The target was the bacterial transcription negative regulator ChrR.

Target sequence: MKNRASHLSLTPDAIADIPESEWQDFRPGVSLYPLHGEPPGRQSSALLRYQPGASVPGHTHLGVEHIFVIQGSQEDENGYYPTGTLLISPIGSSHHVTSVEGCIVLAVWSDGIQVE

Starting antibody Fv, with each chain numbered sequentially: VH: DVQLQESGPSLVKPSQTLSLTCSVTGDSTARGAWSWIRKFPGNRLEYMGFVDYKDQTIYNPSLKSRISITRDTSKNQYYLDLNSVTTEDTATYYCANNALLYWGQGTLVTVSA VL: DIVLTQSPATLSVTPGNSVSLSCRASQSIRKVLHWYQQKSHESPRLLIKYANRLLSGIPSRFSGSGSGTDFTLSINSVETEDFGMYFCQQDLTDNTTFGGGTKLEIK

All structures and effects on binding described here were computed, not measured.

Against the starting design, the first running best, VL p.Leu92Lys + p.Asp94Thr was predicted to lose heavily on binding. In CDR-L3, VL Leu92 had made a backbone hydrogen bond to target Gly58, and VL Asp94 a salt bridge to target Arg27. Neutral threonine could not replace that charge pairing, but the mutant had no reliable pose to show which substitution mattered.

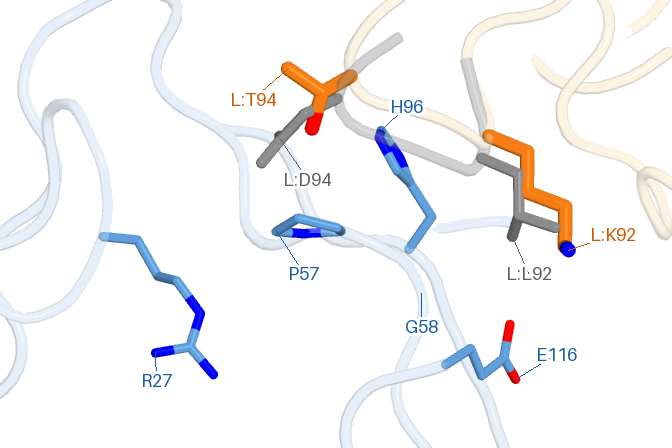
VL p.Leu92Lys + p.Asp94Thr near target Arg27 and Gly58, with old side chains gray, new ones orange and target residues blue. These views use one predicted model apiece and draw its polar contacts as dashes; a bond that most other predictions lack is treated as absent in the text.

For predicted binding, VH p.Gln56Trp + VL p.Arg53Lys was strongly detrimental. VH Gln56 had rested against target Pro28, while VL Arg53 had paired with target Glu75 and hydrogen-bonded to the backbone of target Asp76 and Glu77. The mutant could not be placed confidently. Lysine kept the charge but may have lacked arginine's spread of hydrogen bond donors, or tryptophan may have been too bulky.

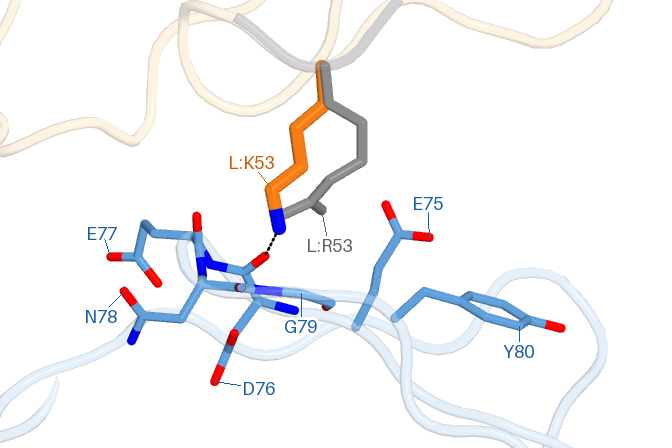
VL p.Arg53Lys beside target Glu75, Asp76 and Glu77.

The VH p.Lys54Val + VL p.Val32Tyr + p.Asp94Arg mutant seemed, in the model, to bind far less strongly than the running best. VH Lys54 had formed salt bridges with target Glu20 and Asp25, and VL Val32 had touched target Glu77 and His96. No dependable pose emerged. Plausibly, removing the lysine's charge and setting an arginine opposite target Arg27 spoiled the electrostatic match.

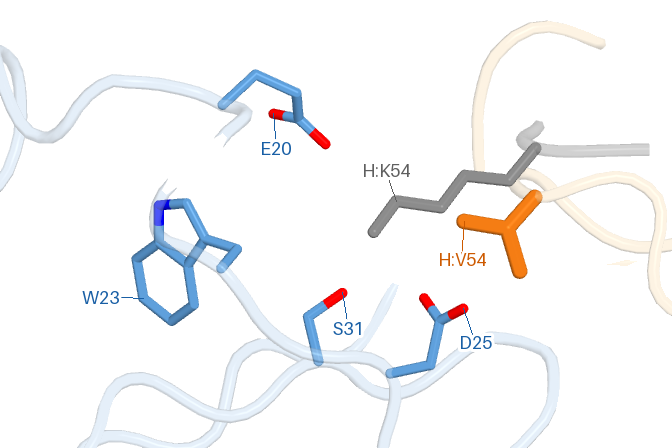
VH p.Lys54Val, laid onto the earlier pose, near target Glu20 and Asp25.

Carrying VH p.Tyr53Val + p.Lys54Leu, the binder was expected to bind much worse than the running best. VH Tyr53 had hydrogen-bonded to target Ser31 and Arg49 and leaned on target Gln51. The mutant's position was uncertain. Both new CDR-H2 side chains were nonpolar, and leucine, like valine before it, offered no charge to target Glu20 and Asp25.

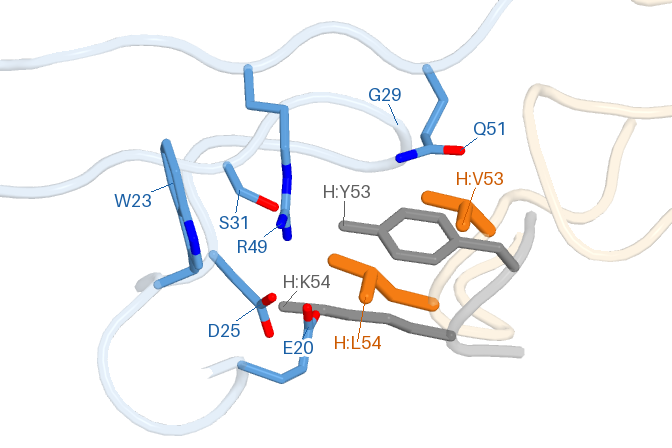
VH p.Tyr53Val + p.Lys54Leu, laid onto the earlier pose, near target Glu20, Asp25, Ser31 and Arg49.

For the VL p.Tyr50Asn + p.Asp94Glu mutant, predicted affinity declined sharply. VL Tyr50, in CDR-L2, had covered target Glu75, Asp76, Glu77, His96 and Thr98 and hydrogen-bonded to the histidine's side chain and backbone. No trustworthy complex was obtained. Asparagine was probably too small to span this patch, although the longer acid at VL 94 may also have fitted poorly.

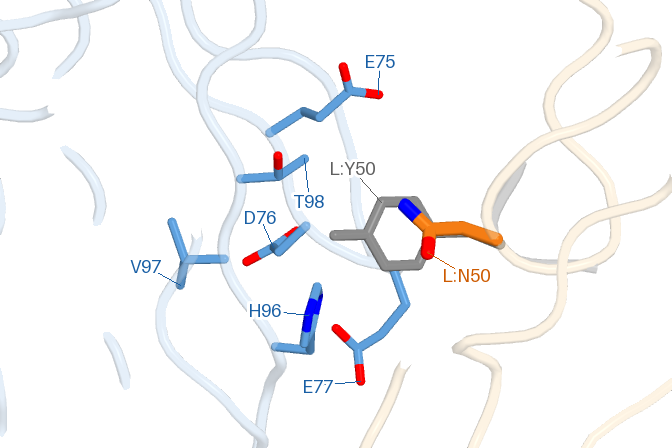
VL p.Tyr50Asn, laid onto the earlier pose, near target Glu75, Glu77 and His96.

Against the running best, VH p.Ala99Val + VL p.Asp91Phe was a predicted win on binding. In CDR-H3, valine kept alanine's contact with target Val100 and also reached target Gly53. VL Phe91 retained the backbone hydrogen bond to target His96 and added packing against it. Elsewhere, VL Tyr50 gained a hydrogen bond to target Thr98, while those from VH Tyr53 to target Arg49 and VL Arg53 to target Glu77 disappeared. The added nonpolar contact may have outweighed the losses, and this mutant became the running best.

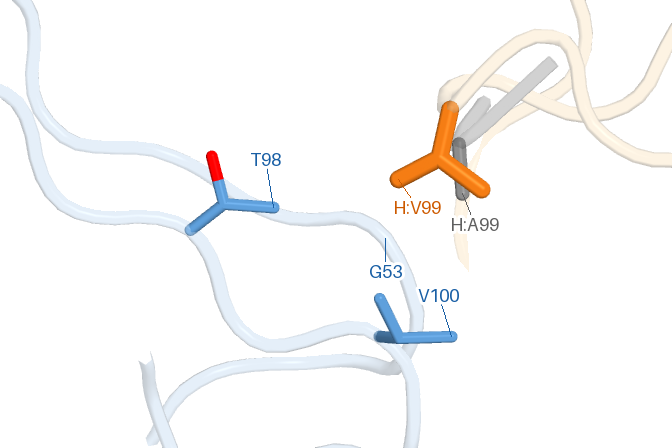
VH p.Ala99Val beside target Gly53 and Val100.

For computed binding, VH p.Gly32Leu + VL p.Tyr50Leu was highly detrimental. VH Gly32, in CDR-H1, had hydrogen-bonded through its backbone to target Gln51, an approach that a side chain might obstruct. Leucine at VL 50 lacked tyrosine's ring and hydroxyl. With the pose unresolved, either explanation remained possible.

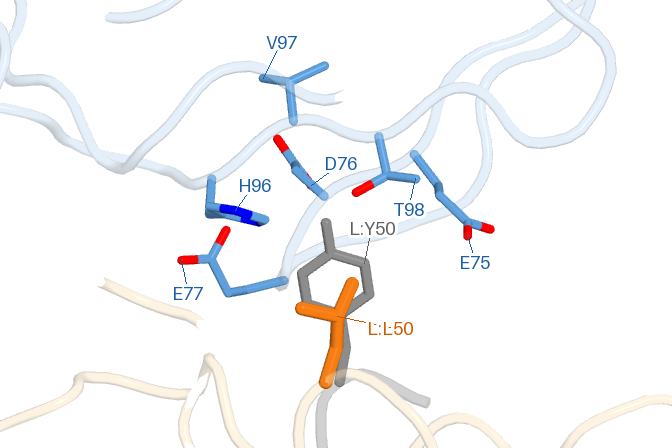
VL p.Tyr50Leu near target Glu75, His96 and Thr98.

The VH p.Arg31Ser + p.Gly32Lys + VL p.Leu92Gly mutant appeared in prediction to bind much less strongly than the running best. VH Arg31 had lain against target Pro52, while VH Gly32 and VL Leu92 had bonded through their backbones. No convincing pose was found. Backbone bonds depend on loop shape, which replacing one glycine and introducing another may have disturbed.

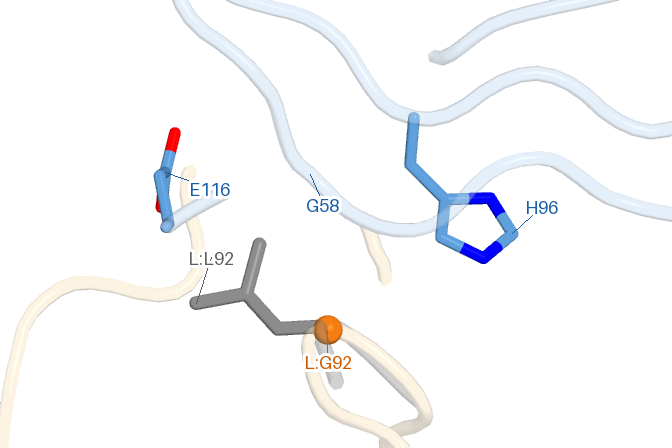
VL p.Leu92Gly, laid onto the earlier pose, near target Gly58.

Carrying VH p.Asn98Asp + VL p.Val32Trp + p.Tyr50Leu, the binder was predicted to bind far worse than the running best. VH Asn98 had hydrogen-bonded to the backbone of target Gly53, and aspartate lacked its amide donor. Tryptophan may have crowded target His96, where VL Val32 had sat, and the tyrosine was again missing. The modelled complex was too uncertain to separate these effects.

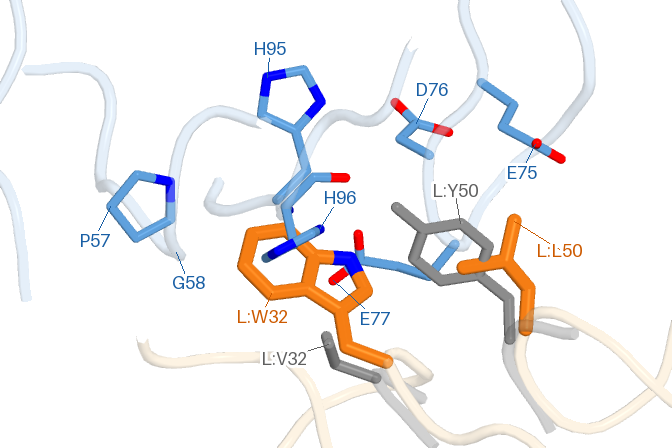
VL p.Val32Trp + p.Tyr50Leu, laid onto the earlier pose, near target Glu77 and His96.

For the VH p.Ile58Glu + VL p.Tyr50Thr mutant, expected affinity fell steeply. VH Ile58 had given target Pro28 a nonpolar partner, a role poorly suited to glutamate. Threonine retained a hydroxyl at VL 50, but presumably without tyrosine's reach. No credible placement resulted.

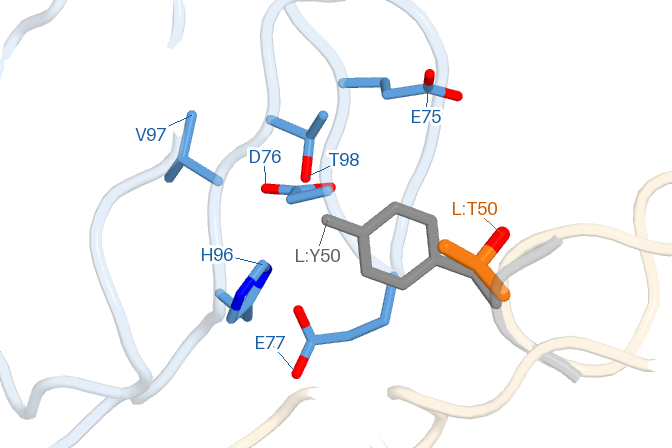
VL p.Tyr50Thr, laid onto the earlier pose, near target His96 and Thr98.

Against the running best, VH p.Asp52Glu + VL p.Tyr50Trp likely lost on predicted binding. VH Glu52 preserved the hydrogen bond to the backbone of target Gly29 and added contact with target Pro28. VL Trp50 still covered the target's acidic stretch and hydrogen-bonded to its Glu75, but the bonds to target His96 and Thr98 were gone, as was the contact of VL Lys31 with target Glu77. A large ring apparently supplied only part of what tyrosine had provided.

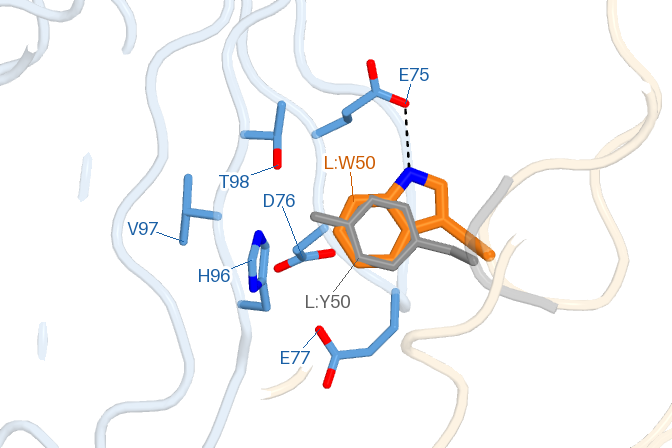
VL p.Tyr50Trp beside target Glu75, His96 and Thr98.

For modelled binding, VL p.Arg30Pro + p.Asp94Asn was severely detrimental. VL Arg30, in CDR-L1, had formed salt bridges with target Glu77 and Glu116 and touched target Ser94. The mutant had no well-defined pose. Both substitutions removed a charge that had complemented the target, and proline may also have distorted its loop.

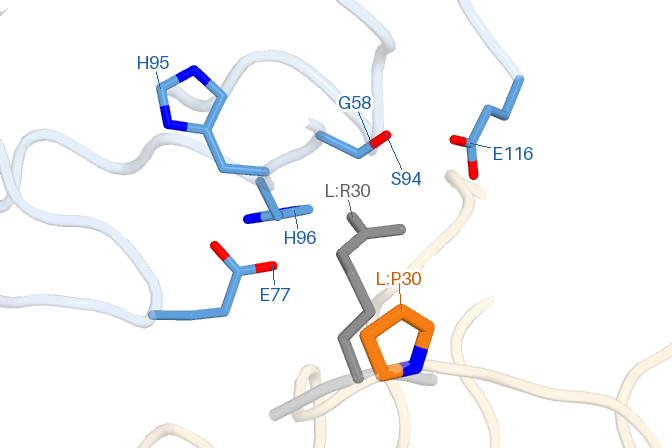
VL p.Arg30Pro near target Glu77, Ser94 and Glu116.

The VH p.Ala33Leu + p.Tyr53Gly + VL p.Phe91Asp mutant seemed, by computation, to bind more strongly than the running best. VH Ala33 had only grazed target Pro52, whereas leucine formed a backbone hydrogen bond with it and nestled against target Gln51 and Ala54. VH Gly53 gave up tyrosine's bond to target Ser31 but bonded through its backbone to target Gln51, which VH Asp52 now also engaged. Restoring VL Asp91 kept the backbone bond to target His96 without the ring's packing. Glycine may have let CDR-H2 settle closer in a way the earlier valine could not, though no substitution was tested alone. This mutant became the running best.

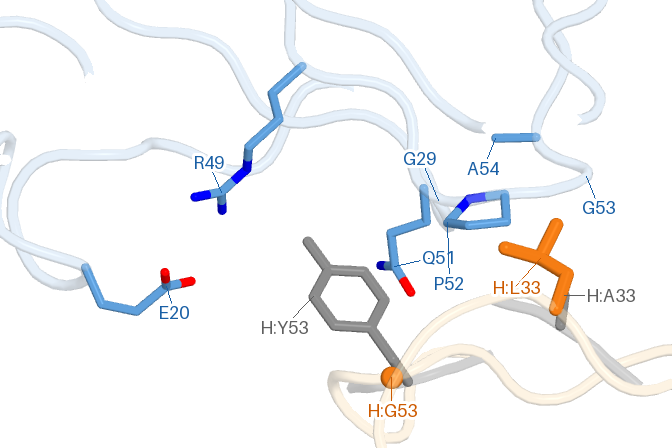
VH p.Ala33Leu + p.Tyr53Gly around target Gln51, Pro52 and Ala54.

Carrying VH p.Gly53Tyr + p.Gln56Arg + VL p.Arg30His, the binder was expected to bind worse than the running best. VH Tyr53 recovered its bonds to target Ser31 and Arg49, and VH Arg56 turned a hydrogen bond with target Asp25 into a salt bridge. However, VH Leu33 lost its packing and VH Asp52 its hydrogen bond at target Gln51, while VL His30 merely brushed the glutamates that arginine had paired with. These losses presumably outweighed the gains.

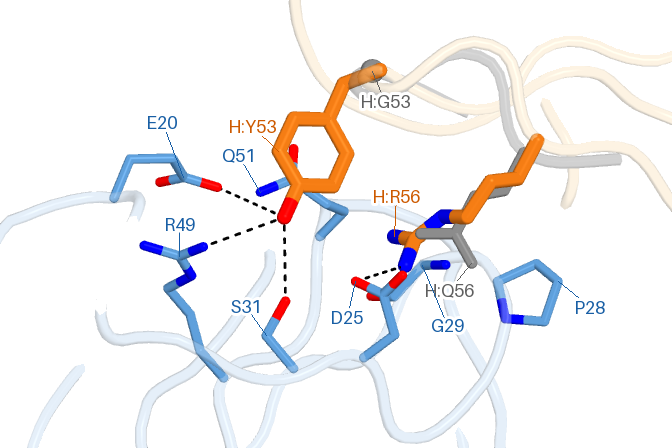
VH p.Gly53Tyr + p.Gln56Arg near target Asp25, Ser31, Arg49 and Gln51.

For the VH p.Gly32Leu + VL p.Arg30Glu mutant, computed affinity dropped greatly. The pose was unreliable, but glutamate would have faced like charges at target Glu77 and Glu116, and leucine may again have hindered the backbone approach to target Gln51.

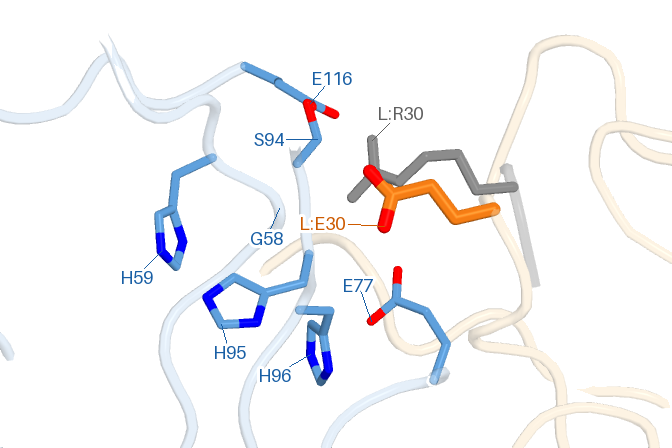
VL p.Arg30Glu, laid onto the earlier pose, near target Glu77 and Glu116.

Against the running best, VL p.Arg30Thr + p.Leu92Glu was a predicted loss on binding. VL Thr30 offered a hydrogen bond to target Glu77 in place of arginine's salt bridges. VL Glu92 kept the backbone bond to target Gly58 but brought negative charge close to target Glu77, and VL Tyr50 lost its bond to the backbone of target His96. Both substitutions probably worsened the match to this acidic surface.

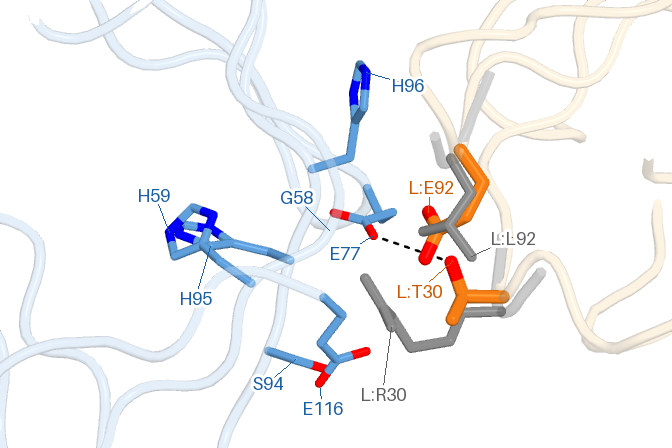
VL p.Arg30Thr + p.Leu92Glu near target Gly58, Glu77 and Glu116.

For predicted binding, VH p.Phe50Val + VL p.Thr96Lys was beneficial. VH Phe50 had lain against target Pro28, but valine made no persistent target contact, and neither did the old or new residue at VL 96. New packing appeared elsewhere: VH Leu33 with target Gly29, VH Gln56 with target Asp25, and VL Asp91 with target His96. The substituted residues' own contacts did not explain the gain, which may have been indirect. This mutant became the running best.

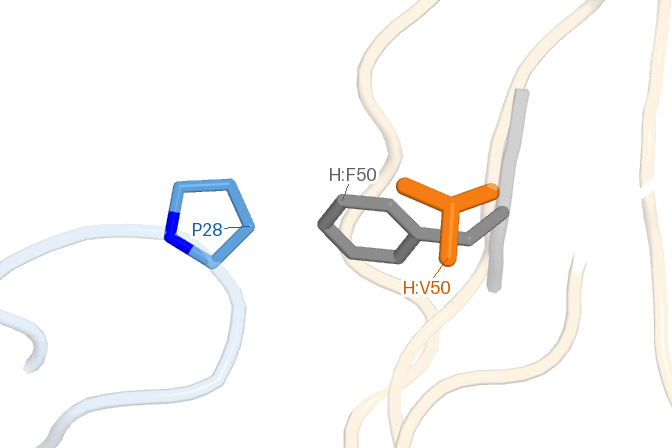
VH p.Phe50Val near target Pro28.

The VL p.Tyr50Arg + p.Arg53Tyr mutant appeared, as modelled, to bind far less strongly than the running best. VL Arg50 took over the salt bridge to target Glu75 and the backbone bond to target Asp76, but made none of tyrosine's bonds to target His96 and Thr98. VL Tyr53 found no lasting partner, and VH Val99 lost contact with target Val100. The two side chains apparently needed their original positions.

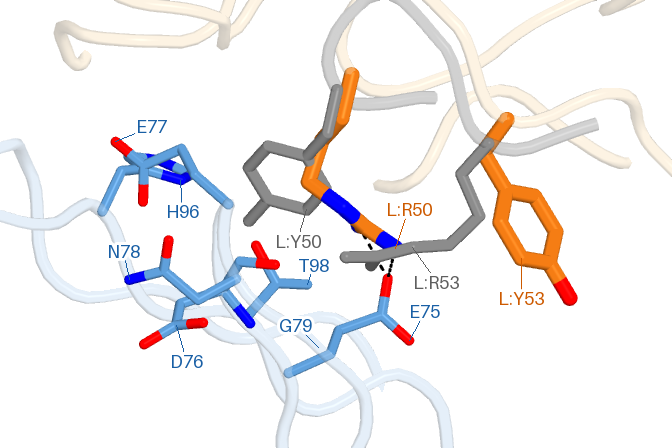
VL p.Tyr50Arg + p.Arg53Tyr near target Glu75, Asp76, His96 and Thr98.

The best design overall carried VH p.Ala33Leu + p.Phe50Val + p.Tyr53Gly + p.Ala99Val + VL p.Thr96Lys. It had a confidently modelled interface and was predicted to bind far better than the starting design.

Final sequence: VH: DVQLQESGPSLVKPSQTLSLTCSVTGDSTARGLWSWIRKFPGNRLEYMGVVDGKDQTIYNPSLKSRISITRDTSKNQYYLDLNSVTTEDTATYYCANNVLLYWGQGTLVTVSA VL: DIVLTQSPATLSVTPGNSVSLSCRASQSIRKVLHWYQQKSHESPRLLIKYANRLLSGIPSRFSGSGSGTDFTLSINSVETEDFGMYFCQQDLTDNKTFGGGTKLEIK

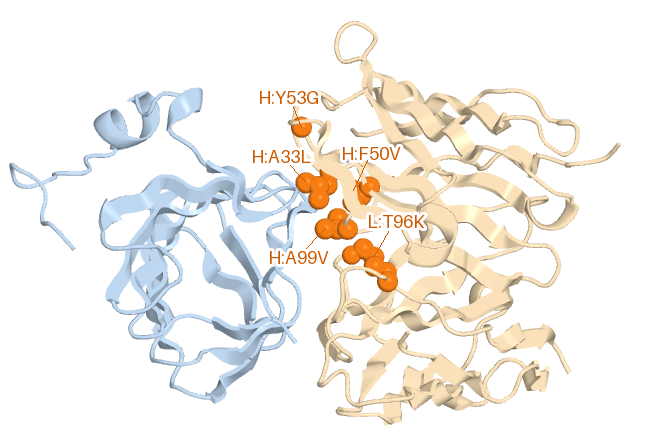
The final complex, with the target pale blue, the binder pale orange and side chains that differ from the start as orange spheres.

Because substitutions were always combined, preferences at single positions remained inferences. The predictions favored positive charge opposite the target's acids: VL Arg30 at target Glu77 and Glu116, VL Lys49 and Arg53 at target Glu75, and VH Lys54 at target Asp25. VL Asp94 supplied the opposite charge for target Arg27. They also favored tyrosine at VL 50, whose ring covered the acidic stretch while it hydrogen-bonded to target His96 and Thr98.

Around target Gln51, the predictions favored a close backbone approach through glycines at VH 32 and 53, supported by VH Asp52. Moderately sized nonpolar side chains suited VH 33, VH 58 and VH 99, facing target Ala54, Pro28 and Val100 respectively. They disfavored mutants that removed or reversed the paired charges, placed an acid near target Glu77, added bulk at VH or VL 32, or replaced VL Tyr50.